The starting design was a 91-residue minibinder, modelled with its β-sheet against the immunity protein Imm1 from Amycolatopsis. All structures, and the binding outcomes judged from their interfaces, were computed rather than measured.

Target sequence: MLNAELFIDAAHEHRLRLLAERVVEQLRVAGFAVPATATEAGGVEVEVKKMRYAPGVFLHWYVHPSWIRQVVGHTIAGESDHPDTLRFGAVEAAMEEALVKVVQALGFTAHHHEYPDWSGWEVRDPAEEQETP

Starting binder sequence: SDKVTVVALFKDGSVKVERVEREKALERIKELFREHPGAHAFIKLYSSGRPKFVNLSEAFVDAVDRGDDGLEEAAAAAGVPLVVLNILRSR

Predicted complex (target, then binder):
């Protein structure tokens, strides 16, 4: 199928999933919440992206949905500069920075990516730094 | 990215946050409106530590689904960034 041209091969995907498992384990030992569904519980998501143009293990931080309710309420009201929304953004930025610093301290490397709809951090294991296809 | 973050605010004040495949975002948002009258729907964008929740009216979503002319102009008038319009059209 043409989708095989869009995704990395199975061996590469497997290596990323093993890396993701190690990252999750070490973040939990370091005291981060890494729940099954971070968008429901808040906390860290460690995502395996398998698209050939941007594959990797990526970090996401989610605040609990209860805070998101207030922020989207401000959006509906046209109050994009509301102090609560600005504080929400500042907390997300601080937690992302902390997450990156912790994975670096645990011996991984972190690499920033910028996309039109998202920016964030890829994690790699330097012990596996034989960059390949 | 191959997924986007969809947020729904329901009439009872509860919120649902979902990671949805990019090409399925339009259909998921249509489903949310169909199943939850009066809901508000958003796509969350994240740029440089400043998250943005882009509100999507049911009328706008329906217009995208129909393939109406002038969607770029309609998006601009509704405060919908082009990147979000392109996500909705990416099926």

Binder residues L9, V15, H40, F42 and F53 covered a largely hydrophobic face of the target helix bearing I68, R69, V71, V72, T75 and I76, while binder P51 and F53 reached target F88. Around this patch, binder R19 formed salt bridges with target E45 and E47, binder R22 with target D117, and binder K44 with target E92. Each candidate was made by mutating the best binder so far, termed the template.

Relative to the starting template, G13->D + V15->E gave a predicted equivalent binder of Imm1. On strand 2, binder E15 added a salt bridge with target R69 and packing against P65, while binder D13 kept the backbone hydrogen bond to R69. The new charge pair brought no evident gain, perhaps because exposed charges are already well satisfied by water.

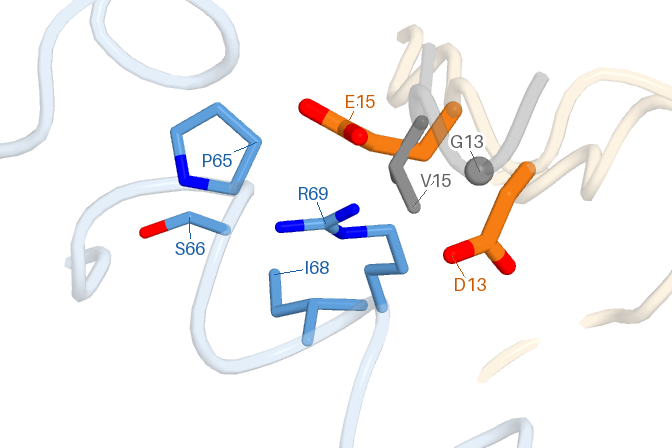
G13->D + V15->E near target P65, I68 and R69, with old side chains gray, new ones orange and target residues blue. Each close-up shows one of several predicted models, with close polar atoms joined by dashes; the description keeps to bonds found in a majority of the models.

With V15->F + F42->W, predicted binding weakened. Binder F15 extended its packing to target P65. On strand 3, binder W42 still covered target V72 and I76 and hydrogen-bonded to T75, but binder L9 lost contact with V72. The larger rings may have disturbed the fit against the helix.

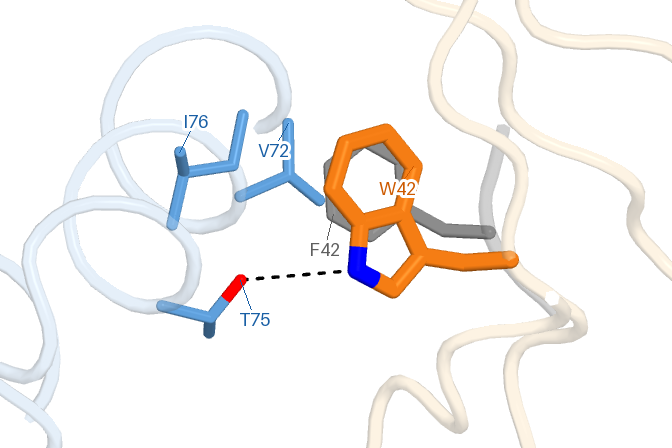
F42->W beside target V72, T75 and I76.

With S1->L + G13->W, the candidate was predicted to rank alongside the template. The binder's N-terminal residue exchanged a hydrogen bond to target K49 for packing against W118, and binder W13 lay against target R69 and G73 in place of a backbone hydrogen bond. The added nonpolar contact may simply have offset the polar losses.

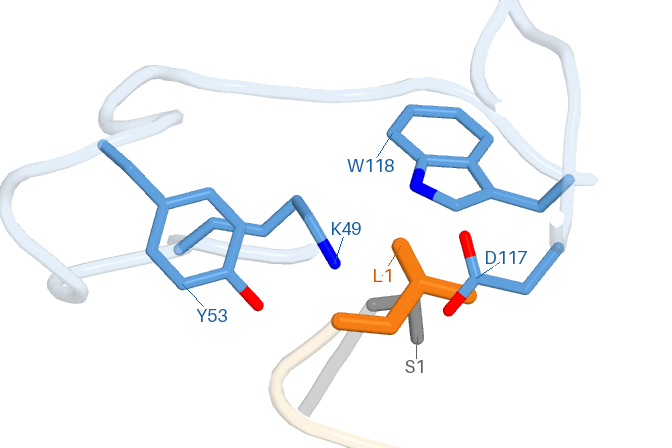
S1->L with target K49, Y53, D117 and W118.

Compared with the template, H40->A + F42->P gave a far poorer predicted binder. Both original strand 3 side chains had rested on target I76, with binder F42 also covering target V72 and T75. The candidate could not be placed reliably, leaving its contacts unknown. Both rings were gone, and proline, which lacks a backbone NH, may also have disrupted the sheet.

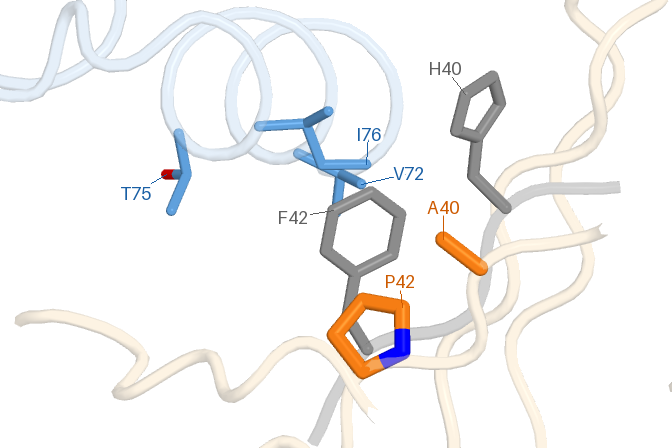
H40->A + F42->P with target V72, T75 and I76.

With F53->I + V83->H, modelled binding weakened. On strand 4, binder I53 retained target V71 and V72 but no longer reached I68 or F88, suggesting that the branched side chain could not span the patch as the ring had. On helix 4, binder H83 kept target D117 but lost P116, so either mutation could have contributed.

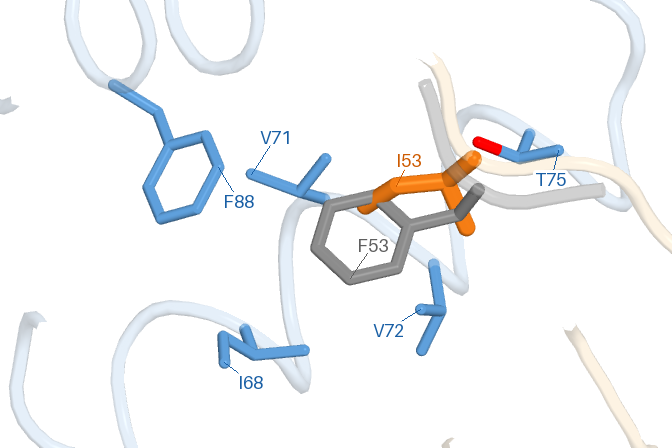
F53->I among target I68, V71, V72, T75 and F88.

With H40->D + F42->V, the candidate was expected to rank below the template. Both new side chains still touched target I76, but binder V42 lost target T75. Binder L9 and F53 also lost target V72 and I68, respectively. Smaller side chains, one placing a charge beside an isoleucine, probably covered the helix less well.

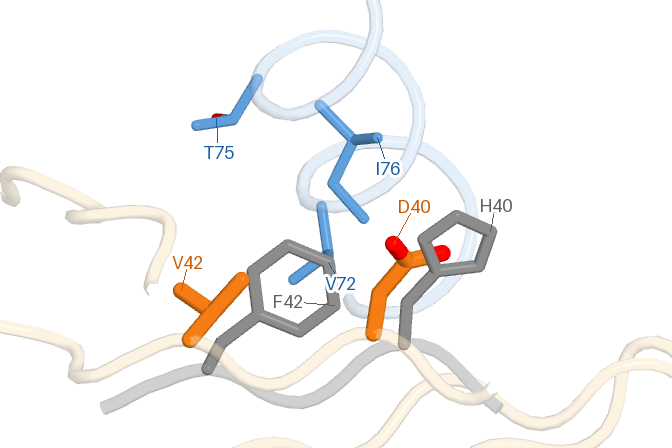
H40->D + F42->V beside target V72, T75 and I76.

Relative to the template, K3->S + Y46->R produced a better predicted binder. On strand 3, binder Y46 had packed against target W118, whereas R46 formed a salt bridge with target E96 and main-chain hydrogen bonds with W118 and S119. Binder position 3, on strand 1, only grazed the target before and after. Arginine plausibly suited this acidic edge, although its contribution was not isolated. Both mutations were carried forward.

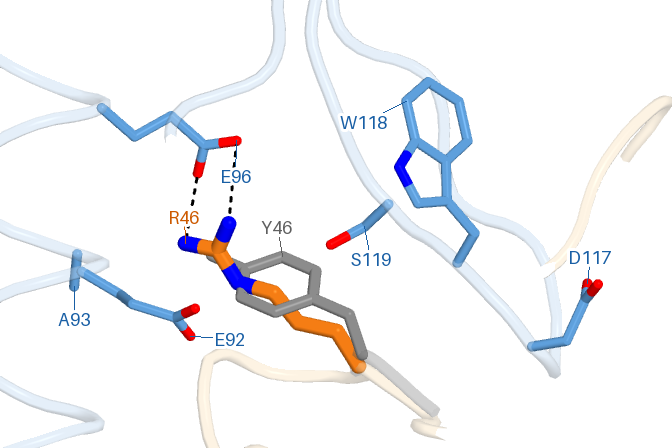
Y46->R with target E92, E96, W118 and S119.

With S1->D + R22->M, computed binding fell below that of the new template. Binder D1 lost the hydrogen bond to target K49 and the packing against W118. On helix 1, neutral binder M22 could not replace the salt bridge to target D117, and binder R46 also parted from target E96. Both mutations made the binder more negative, a probable disadvantage against this acidic surface.

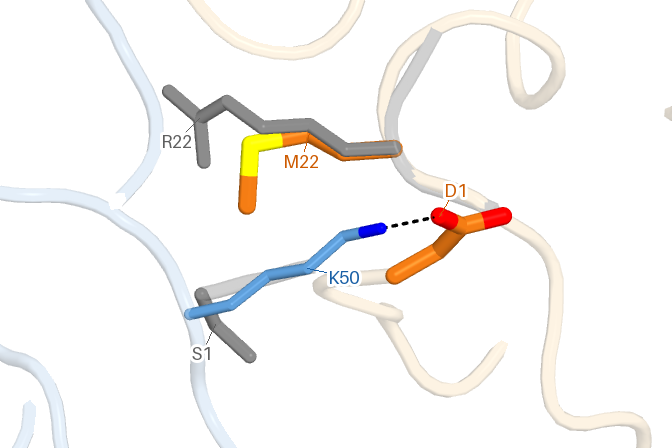
S1->D + R22->M with target K50, the old binder superimposed on the new pose.

With D2->Y + S47->F, the candidate ranked level with the template in predicted binding. In the N-terminal loop, binder D2 had touched target M51, while Y2 lay against target D117 and W118 and hydrogen-bonded to D117. Binder F47 found no stable partner, and binder S1 lost its bond to target K49, so gains and losses may have cancelled.

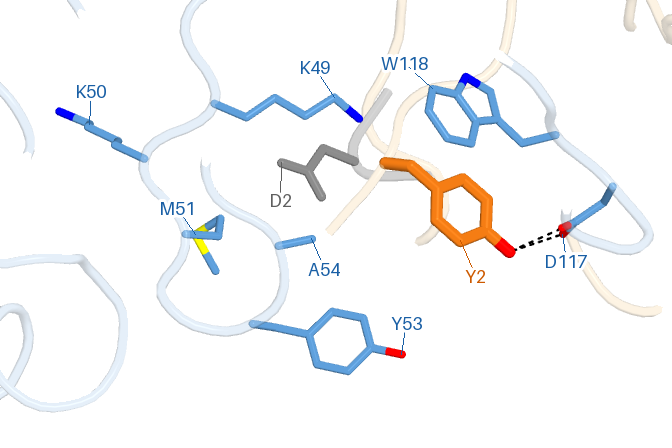
D2->Y with target K49, M51, D117 and W118.

Against the template, G13->L + R46->Q gave an equivalent binder in the predictions. Binder position 13 remained marginal to target R69. Binder Q46 gave up the salt bridge to target E96 and only brushed W118 and S119. Those arginine contacts therefore seemed dispensable, and the earlier gain may have owed something to removing binder Y46 or K3.

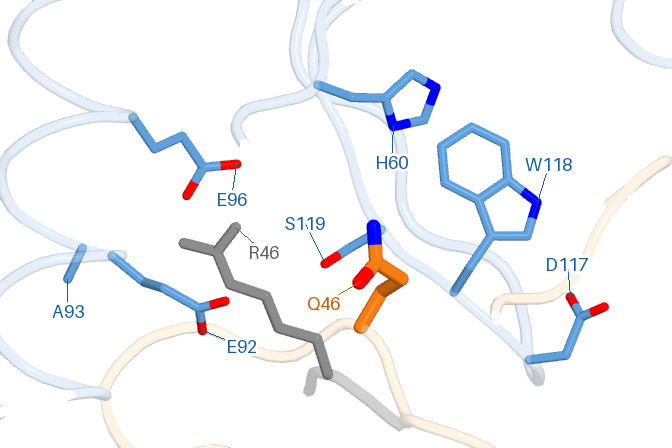
R46->Q with target E92, E96, W118 and S119.

With R19->I + R46->F, predicted binding declined. On strand 2, binder I19 packed against target T39 and Y62 but lost the salt bridges to E45 and E47. Binder F46 also met target Y62 and lost E96. Because glutamine had been tolerated at binder position 46, the likelier causes were the missing charge at 19 or the return of an aromatic ring at 46.

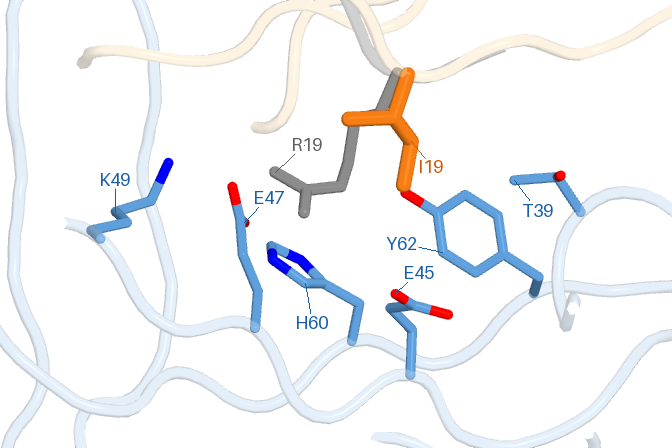
R19->I among target T39, E45, E47 and Y62.

With E23->V + F42->Q, the candidate was predicted to rank far below the template. Binder position 23, on helix 1, made no persistent target contact in either form. Binder Q42 kept target V72 but lost I76, and binder V7 and F53 both lost target I68. A polar amide within the hydrophobic patch was the more plausible cause.

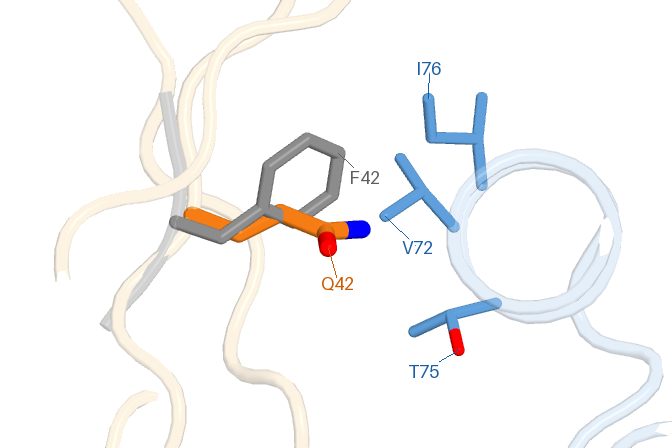
F42->Q beside target V72, T75 and I76.

Relative to the template, D2->H + R22->K yielded a better predicted binder. Binder H2 left target M51 to pack against the aromatic Y115 and W118, while binder K22 preserved the salt bridge to target D117. Ring packing and the removal of a negative charge may have helped, but tyrosine at position 2 had offered both without a gain, so the contacts did not fully explain the result. Both mutations entered the template.

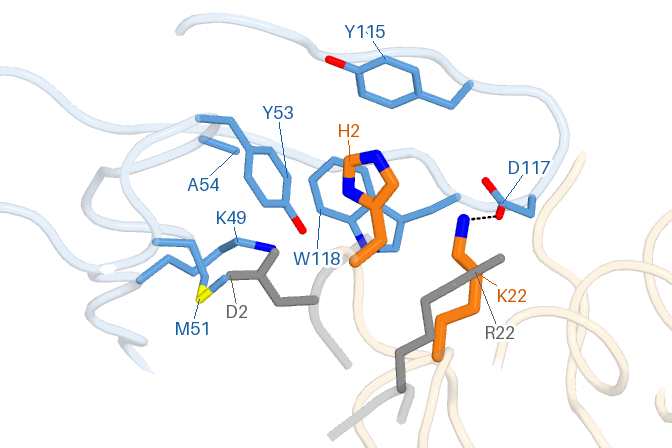
D2->H + R22->K with target M51, Y115, D117 and W118.

With V4->K + V17->A, modelled binding weakened relative to this updated template. On strand 1, binder K4 gained a salt bridge and a hydrogen bond with target D117. On strand 2, binder A17 kept its backbone hydrogen bond to target T39 but lost packing against T39 and I68. That loss may have outweighed a second charge pair to an aspartate already engaged by binder K22.

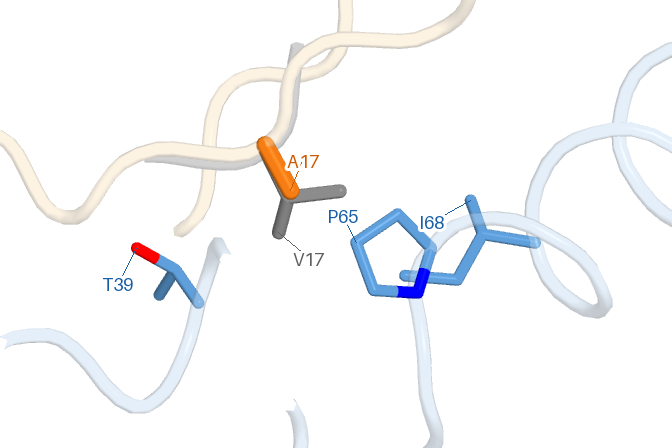
V17->A with target T39, P65 and I68.

With R50->K + F53->L, the candidate was expected to rank far below the template. On strand 4, binder K50 maintained the salt bridge to target D81. Binder L53 contacted target V71, V72 and T75 but lost I68 and F88, as isoleucine had. This pointed to the missing phenyl ring, although the lysine could not be excluded.

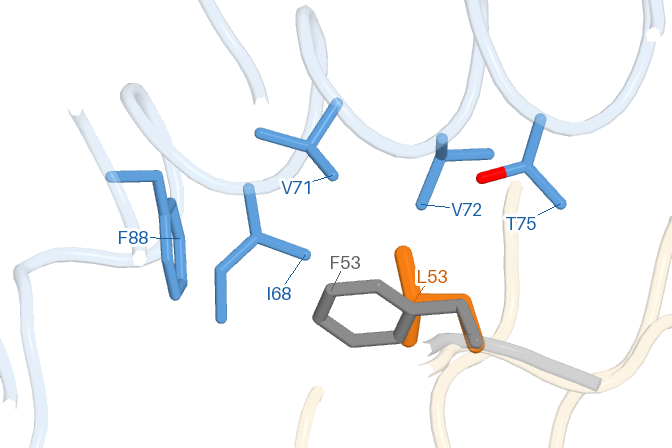
F53->L among target I68, V71, V72, T75 and F88.

Compared with the template, S3->M + K22->I gave a much poorer predicted binder. Binder M3 stayed at the fringe of target E47 and K49. Binder I22 lost the salt bridge to target D117, and binder R19 lost packing against target E47 and H60. As with methionine earlier, the result suggested that binder position 22 benefited from a positive charge.

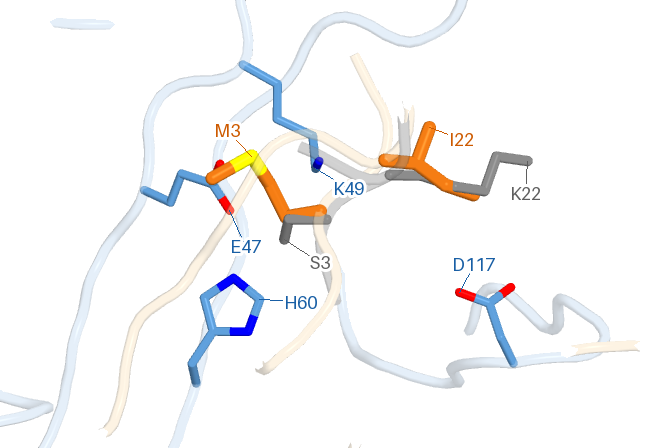
S3->M + K22->I with target E47, K49, H60 and D117.

With S1->I + V17->W, computed binding weakened sharply. Binder I1 replaced backbone hydrogen bonds to target K49 and Y53 with packing against M51 and Y53. Binder W17 kept the valine's contacts and added target Y62, while binder R50 lost its salt bridge to target D81. The bulky indole may have shifted the sheet, but the contacts did not readily explain so large a drop.

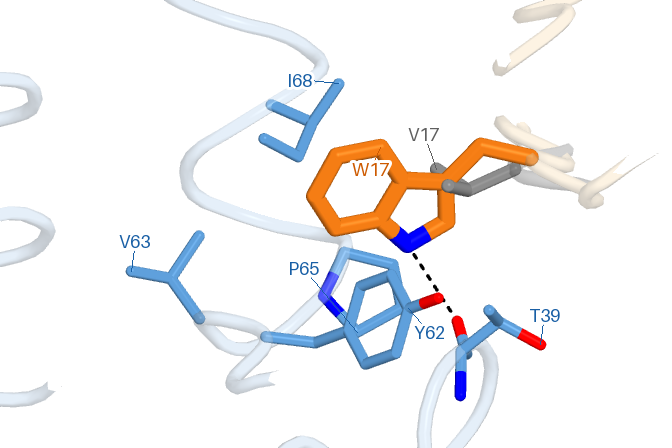
V17->W with target T39, Y62, P65 and I68.

With K44->D + F53->S, the candidate ranked far below the template in predicted binding. On strand 3, the charge reversal at binder position 44 removed the salt bridge to target E92. Small, polar binder S53 only skimmed the target helix and lost I68 and F88. A charge pair and a hydrophobic anchor thus disappeared together, and their costs could not be separated.

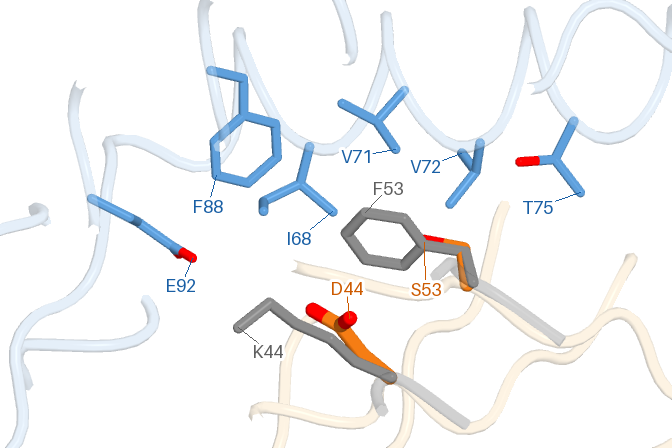
K44->D + F53->S with target I68, V71, V72, F88 and E92.

Relative to the template, K22->R + F53->L made a far poorer predicted binder. Binder R22 kept the salt bridge to target D117, while binder L53 again lost target I68 and F88, and binder V7 also lost I68. Two large declines now shared this leucine, each alongside a conservative exchange of basic residues, which strengthened the inference that the phenylalanine mattered.

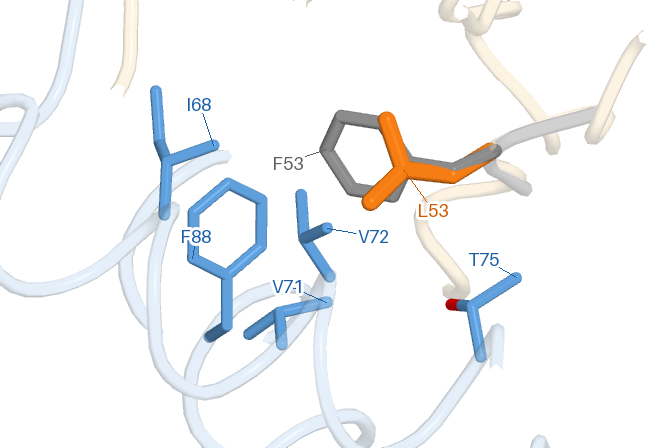
F53->L beside target I68, V71, V72, T75 and F88.

The best design overall carried D2->H + K3->S + R22->K + Y46->R. It was predicted to bind far better than the starting design, and its interface was modelled with confidence.

Final binder sequence: SHSVTVVALFKDGSVKVERVEKEKALERIKELFREHPGAHAFIKLRSSGRPKFVNLSEAFVDAVDRGDDGLEEAAAAAGVPLVVLNILRSR

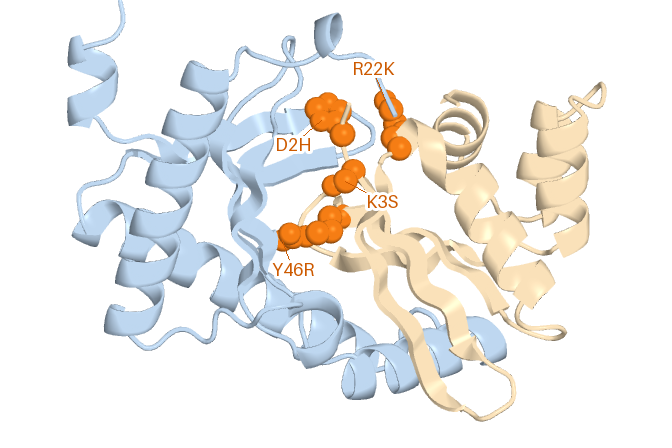
The whole final complex, with the target pale blue, the binder pale orange and side chains that differ from the start shown as orange spheres.

Taken together, the predictions favored a preserved hydrophobic center on the binder's sheet. This meant phenylalanine at binder position 53, spanning target I68, V71, V72 and F88, and phenylalanine at 42, covering target V72, T75 and I76. Binder V7, L9 and H40 supported this patch, along with a medium-sized valine at 17. Every candidate that replaced binder F42, F53 or V17 fared worse, although each also carried a second mutation.

Around that center, the predictions favored basic binder side chains facing the target's acidic ones: R19 for target E45 and E47, K22 for target D117, K44 for target E92 and R50 for target D81. Binder position 46 accepted arginine or glutamine, and the preferred N-terminus placed binder H2 against target Y115 and W118, with serines on either side. Binder position 13 tolerated varied side chains without evident benefit. The changes to avoid, on this computed evidence, were aliphatic or polar replacements for the two phenylalanines, tryptophan at 17 or 42, alanine at 17, proline in the contacting strand, and loss of positive charge at 19, 22 or 44.